User: The target is TsaE, a tRNA threonylcarbamoyladenosine biosynthesis protein from a Legionellales bacterium, and the binder is a nanobody.

Target sequence: MTNTTYYVPDSDAMEALGASLVNACQTGSKVIFLYGNLGAGKTTLVRGFLRALGFKGSVKSPTFTVVESYEVNHQLIHHFDLYRLNDPEELEQLGIRDYLDEGNICFFEWPEKTQNNLPSPHLSCYIEILKNGRNVRIVNRPLA

Starting nanobody: EVQLVESGGGLVQAGGSLRLSCVASGITISNRFLAWYRQPPGNERDWVATIIGSVIRYADSVKGRFTVSRDNAKNTLYLQMNSLEPEDTATYYCWDGQAAIWGQGTLVTVSS

Folding the sequences together gives this model.
């Protein structure tokens, strides 16, 4: 388990931090939790990750769709926004286990909404808004 | 005490090259979150490039012309700037994202 804190002065630095997570996610299924208030930079971090894999399109939080999925270089990435989730059983109705298939990478924004119904994360990113940027604390928990 | 000291700035004609250095003390730069930024005269600070671990990213305006590298033995981050344009004129800063500190900057002036 590692725990590193970064100071991120702008969205370009947040995207660069997101890009750096690609190396941590090169094998197996990965579950990444993103904590932070509205506007903290959770989706910006996901955008950086996707752009590092070569994705060129628009990346927005899936607030209404709950999940947006991307296939880039034969890698499936699923980006969830659980902010509007009211009932943890809704994840089972969405078929969450299919999204966690081997090789898939799943980002969860607002995982605290239903953390008991989610698998344990490989990475947790805690984003705190500061006057002149953000603190991002990244906790890496390799699976046994 | 963590310090970052930039050097290598100066006056250069358009099309020229410069190599900037950022010497770190009080920390070891290997695997750190480091970046180059620049502040054009009268403008806001712009992101130029970031290196974290082995991952390097560049702003679109400098991609293909600028190269970041680090020399762990000299505890130094470099910015090689080729094909310089007048729009590259700025004070260049290095930044350590883990200590949250900036260097004092080095001025680059590109004349036509």

How does this design sit on the target?

Advisor: It covers a strand, loop and helix near the target's N-terminus. All structures and binding outcomes here are computed, and none is measured. Numbering is sequential along each chain, with no antibody scheme.

CDR3 follows the target's strand: Gly97 makes a backbone-to-backbone hydrogen bond with Tyr7, Trp95 rests against Tyr7 and Pro9, Gln98 against Tyr6, and Ala100 against Tyr7. CDR1's Phe33 spans the target's Tyr6 and Ala13.

CDR2 lies along the helix, with Thr50, Ile52 and Val55 covering the target's Ala16, Ala19 and Ser20 between them, and Ile52 also reaching Tyr6. Ser54 hydrogen-bonds to the target's Asn23, and Arg57 forms a salt bridge with its Glu15. From the framework, Tyr37 meets the target's Pro9 and Asp10, and Trp47 its Asp12.

User: With that as the reference, meaning the best design so far, would you keep the W95V variant or drop it?

Advisor: Drop it; predicted binding suffers badly. The binder's Trp95 lays a broad ring against the target's Tyr7 and Pro9, and with valine no reliable complex emerges. A short, branched side chain probably cannot cover those rings.

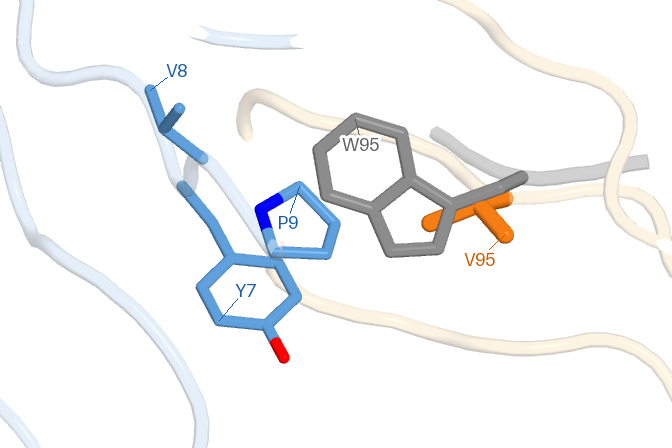
W95V beside the target's Tyr7, Val8 and Pro9, with the old side chain gray, the new one orange and target residues blue. Each close-up shows one of several predicted models, with close polar atoms joined by dashes; the text counts only contacts that most of the models share.

User: Is the Q98F variant expected to bind the target worse?

Advisor: Yes, far worse in the prediction. Gln98 in CDR3 lies against the target's Tyr6, while the variant has no dependable placement. Pairing aromatic rings may sound attractive, but a rigid phenyl group perhaps fits poorly where a flexible, polar chain can adapt.

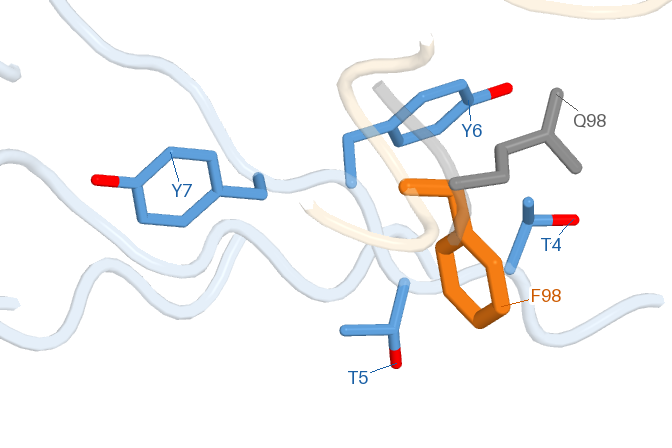
Q98F, laid onto the earlier design's pose, beside the target's Thr4 to Tyr7.

User: Can you tell me whether the R57K variant binds less or more avidly than the reference?

Advisor: Much less avidly, as modelled. Arg57 in CDR2 pairs with the target's Glu15 and leans on Ala16. Lysine keeps the positive charge, yet the docking becomes uncertain. That suggests arginine's reach and flat, hydrogen-bonding guanidinium group matter too.

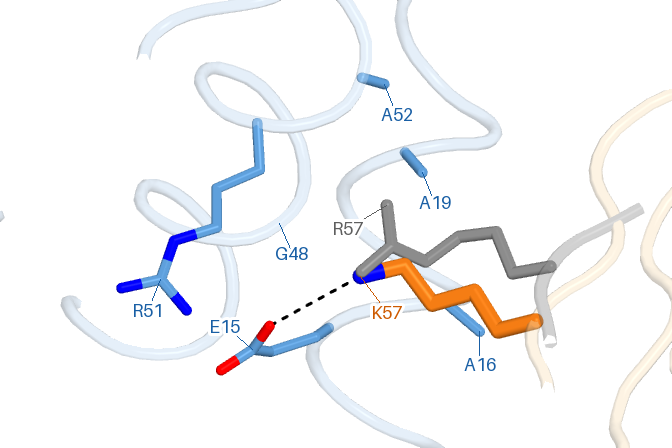
R57K with the target's Glu15, Ala16 and Ala19.

User: Is the A100F variant worse at binding than the reference?

Advisor: Yes, it is predicted to be far worse. Ala100 in CDR3 touches the target's Tyr7 with just a methyl group. Phenylalanine gives no trustworthy arrangement, possibly because its ring crowds the strand.

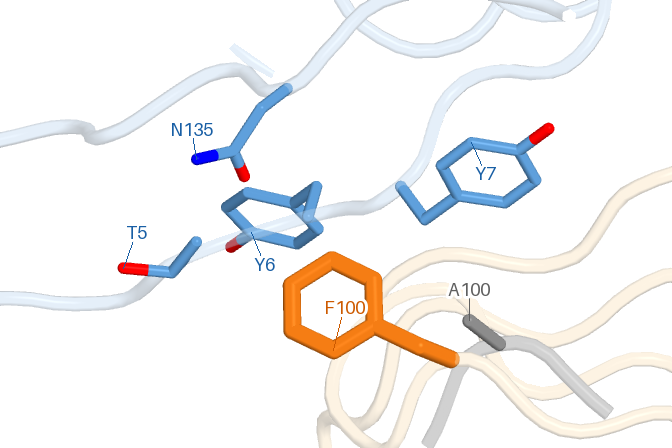
A100F near the target's Thr5, Tyr6 and Tyr7.

User: Would you keep or drop the F33V variant?

Advisor: Drop it; computed binding falls steeply. Phe33 in CDR1 bridges Tyr6 on the target's strand and Ala13 on its helix. Valine is also hydrophobic, but likely too short for that span, and the nanobody's position becomes doubtful.

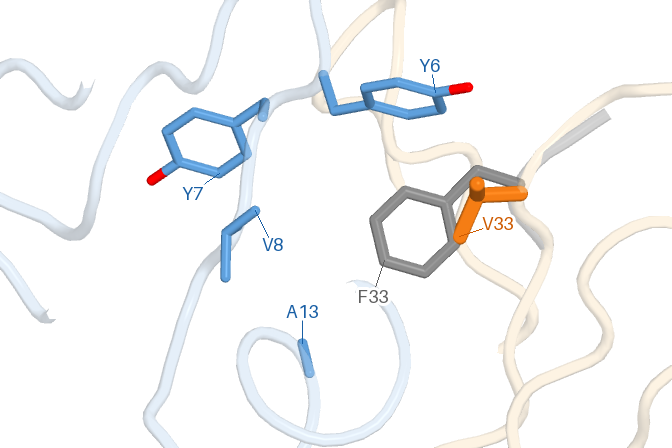
F33V, overlaid on the earlier design's pose, with the target's Tyr6, Val8 and Ala13.

User: Is the F33G variant going to bind worse?

Advisor: Yes, the prediction is far worse, with no convincing complex. Glycine removes the side chain that meets the target's Tyr6 and Ala13, presumably leaving a gap and loosening CDR1.

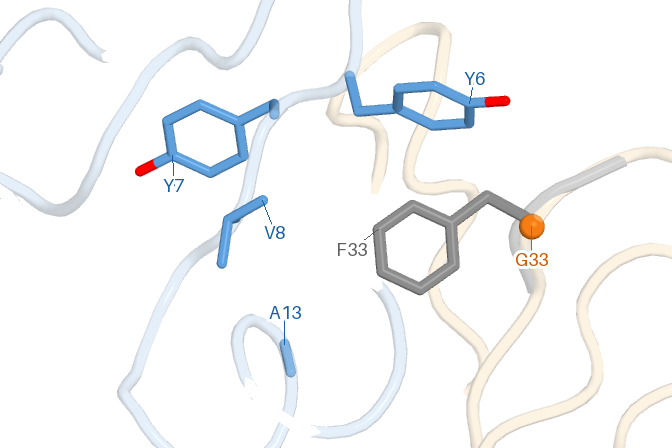
F33G, set on the earlier design's pose, with the target's Tyr6, Val8 and Ala13.

User: Does the F33L variant bind less or more avidly than the reference?

Advisor: Less avidly, by prediction, though the drop is milder than with valine or glycine. Leu33 keeps the target's Tyr6 and trades Ala13 for Leu17, while the binder's Trp95 gains a hydrogen bond to the Tyr7 backbone. Leucine seems large enough to hold the complex together, but a poorer fit than a flat ring.

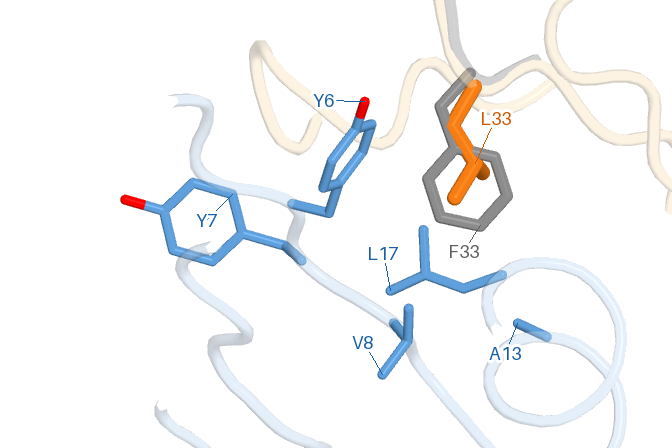
F33L among the target's Tyr6, Ala13 and Leu17.

User: Is the S54G variant a worse binder than the reference?

Advisor: No, it is predicted to be better, and it becomes the reference. Ser54 in CDR2 hydrogen-bonds to the target's Asn23, whereas Gly54 has no lasting contact with the target, so the contacts don't explain the gain. Glycine may let the loop turn more comfortably, and an exposed hydrogen bond is often worth little because water competes for it.

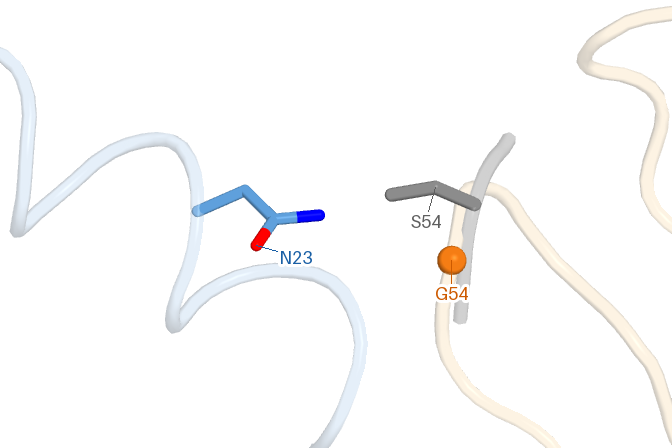
S54G next to the target's Asn23.

User: Would you keep the G97S variant or drop it?

Advisor: Keep it; predicted binding improves, so the reference now carries S54G+G97S. Ser97 preserves glycine's backbone pairing with the target's Tyr7 and adds a side-chain hydrogen bond to that same backbone. The binder's Phe33 also gains the target's Ala16 and Leu17, and Gln98 gains Thr4. The small hydroxyl plausibly secures CDR3 to the strand and helps nearby residues settle.

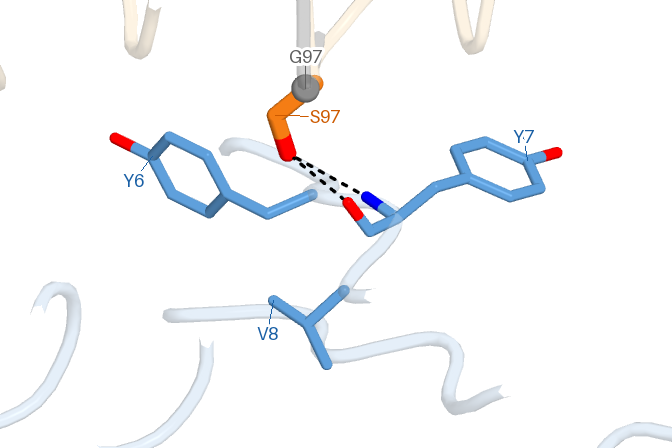
G97S alongside the target's Tyr6, Tyr7 and Val8.

User: Is the F33R variant expected to bind worse?

Advisor: Yes, far worse as computed, without a credible binding position. The reference's Phe33 now nestles among the target's Tyr6, Ala13, Ala16 and Leu17. Arginine would probably bury a charge in this mostly nonpolar patch with nothing to balance it.

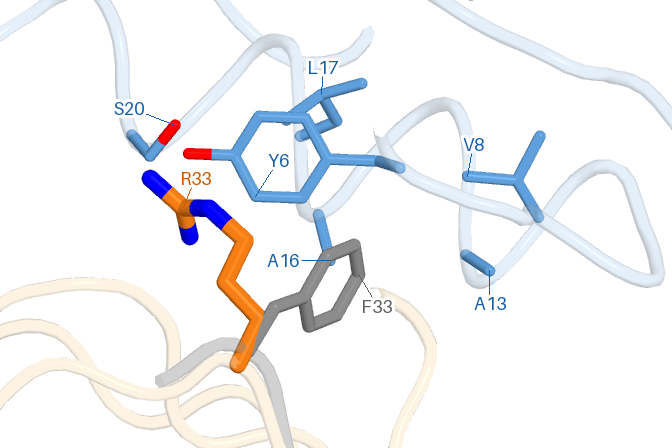
F33R, superimposed on the earlier design's pose, with the target's Tyr6, Ala13, Ala16 and Leu17.

User: How does the R57F variant bind, less or more avidly than the reference?

Advisor: Much less avidly, in the model. In this reference, Arg57 lies against the target's Glu15 and Ala16, forms the Glu15 salt bridge and hydrogen-bonds to the Asp12 backbone. Phenylalanine can make neither polar interaction, and no clear binding mode remains. Taken with lysine's result, this suggests the site needs both arginine's charge and its shape.

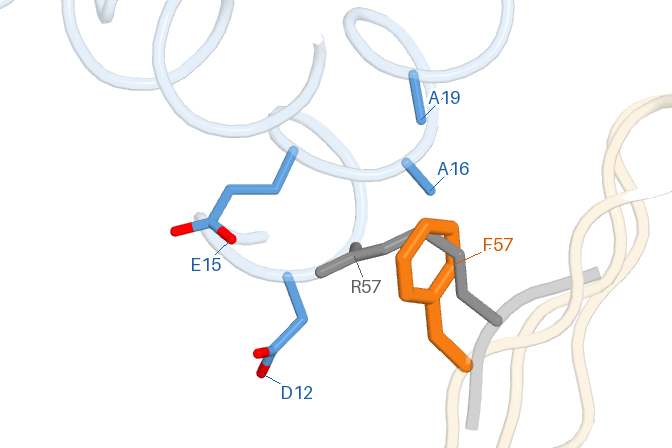
R57F facing the target's Asp12, Glu15 and Ala16.

User: Is the S97N variant worse at binding than the reference?

Advisor: Yes, predicted binding is far worse. The binder's Ser97 holds the target's Tyr7 backbone through both main chain and hydroxyl, while the asparagine variant cannot be placed with confidence. Its larger amide may be awkward so close to the strand.

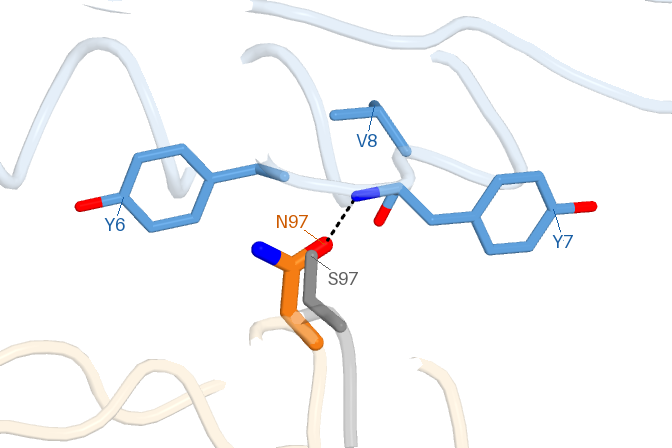
S97N beside the target's Tyr6, Tyr7 and Val8.

User: Would you keep or drop the W95F variant?

Advisor: Keep it; modelled binding improves, making S54G+G97S+W95F the reference. Phe95 meets the target's Tyr7 and Pro9 just as tryptophan does, so the partners alone don't account for the gain. Given valine's result, an aromatic face seems important here, and the smaller ring may fit more neatly.

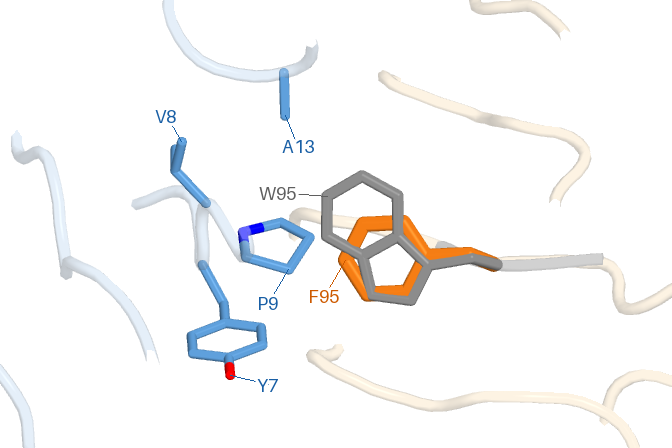
W95F against the target's Tyr7 and Pro9.

User: With Phe95 in place, is the S97N variant going to bind worse?

Advisor: Yes, it is predicted to be worse, though less drastically than on the Trp95 background. Asn97 retains serine's kinds of hydrogen bond to the target's Tyr7. However, the binder's Gln98 loses the target's Thr4, and a hydrogen bond that the reference makes from its Gly53 backbone to the target's Asn23 disappears. The extra bulk may shift the nanobody even while the local bonds survive.

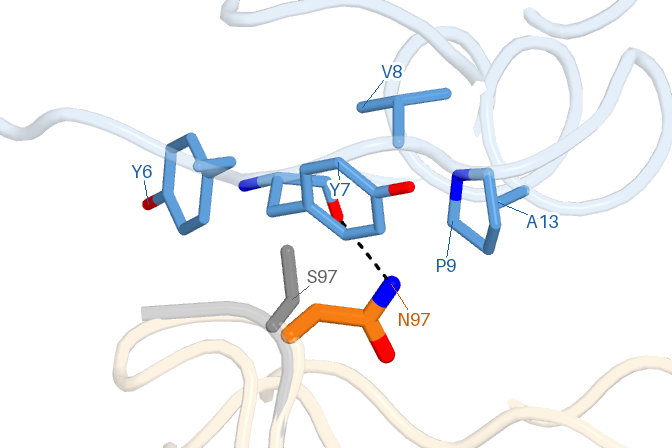
S97N with the target's Tyr6, Tyr7, Val8 and Pro9.

User: On this same reference, does the F33L variant bind less or more avidly?

Advisor: Less avidly, according to the prediction. Leu33 keeps the target's Tyr6 and Leu17 but gives up Ala13 and Ala16, and the binder's Gly53 loses its bond to Asn23. As before, leucine appears to fill the space between strand and helix less completely.

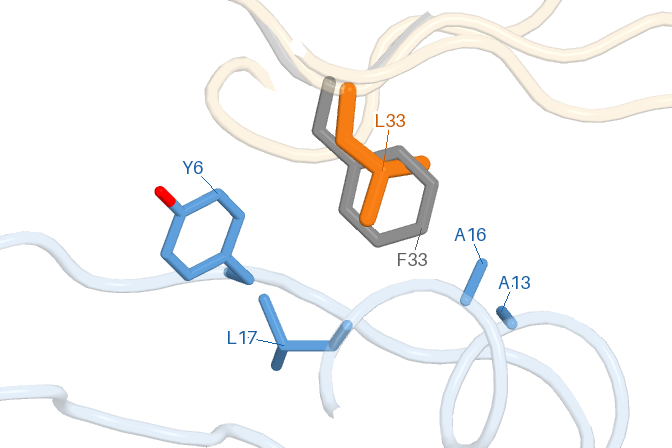
F33L with the target's Tyr6, Ala13, Ala16 and Leu17.

User: Is the I52K variant worse at binding than the reference?

Advisor: Yes, computed binding is worse. Lys52 in CDR2 touches the target's Tyr6 and Ser20, as isoleucine does, so the contacts leave the decline unexplained. Lysine's flexibility and charge may be costly beside these uncharged residues.

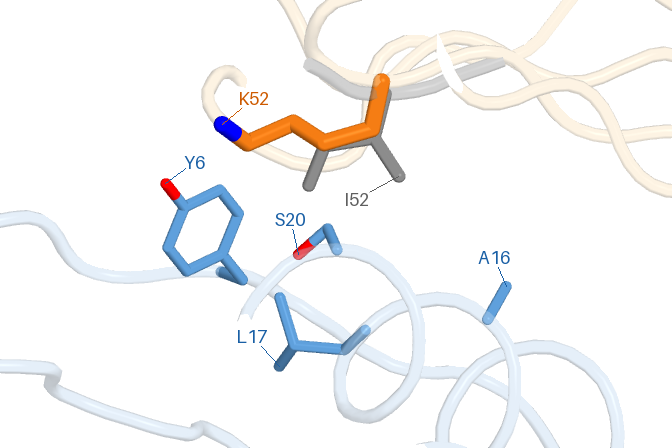
I52K near the target's Tyr6, Leu17 and Ser20.

User: Which design comes out best overall?

Advisor: The S54G+G97S+W95F variant, which has a confidently modelled interface and is predicted to bind far better than the start.

Its sequence: EVQLVESGGGLVQAGGSLRLSCVASGITISNRFLAWYRQPPGNERDWVATIIGGVIRYADSVKGRFTVSRDNAKNTLYLQMNSLEPEDTATYYCFDSQAAIWGQGTLVTVSS

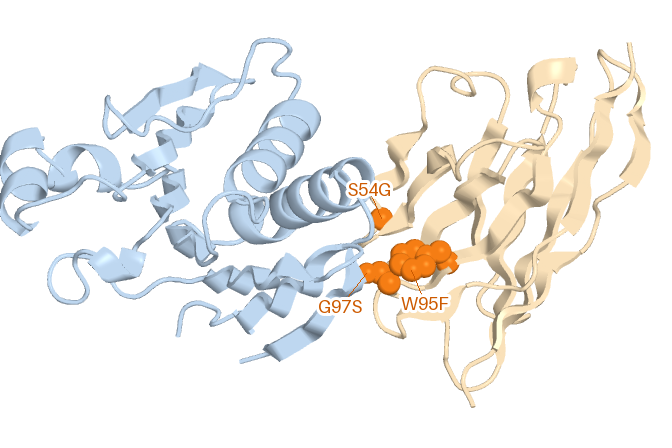
The whole final complex, with the target pale blue, the binder pale orange and the side chains that differ from the start as orange spheres.

User: What does this target want from a binder?

Advisor: The predictions favor a close fit along its strand and the neighboring helix. On the strand side, they favor an aromatic ring at binder position 95 against the target's Tyr7 and Pro9, with phenylalanine ahead of tryptophan, and a small serine at 97 bonding to the Tyr7 backbone. Gln98 and Ala100 are best left as they are, judging by phenylalanine at either site.

Between strand and helix, they favor Phe33 filling the mostly nonpolar patch of the target's Tyr6, Ala13, Ala16 and Leu17, with hydrophobic Ile52 nearby. Along the helix, they favor Arg57 engaging the target's Glu15 and Asp12 backbone, and glycine at 54, which needs no contact of its own. The binder's Tyr37, Trp47, Thr50, Gly53 and Trp102 also touch the target, but their preferences are untested.

The changes to avoid, on these predictions, are smaller side chains at 33, valine at 95, a positive charge at 33 or 52, added bulk at 97, 98 or 100, and replacing Arg57, even with lysine.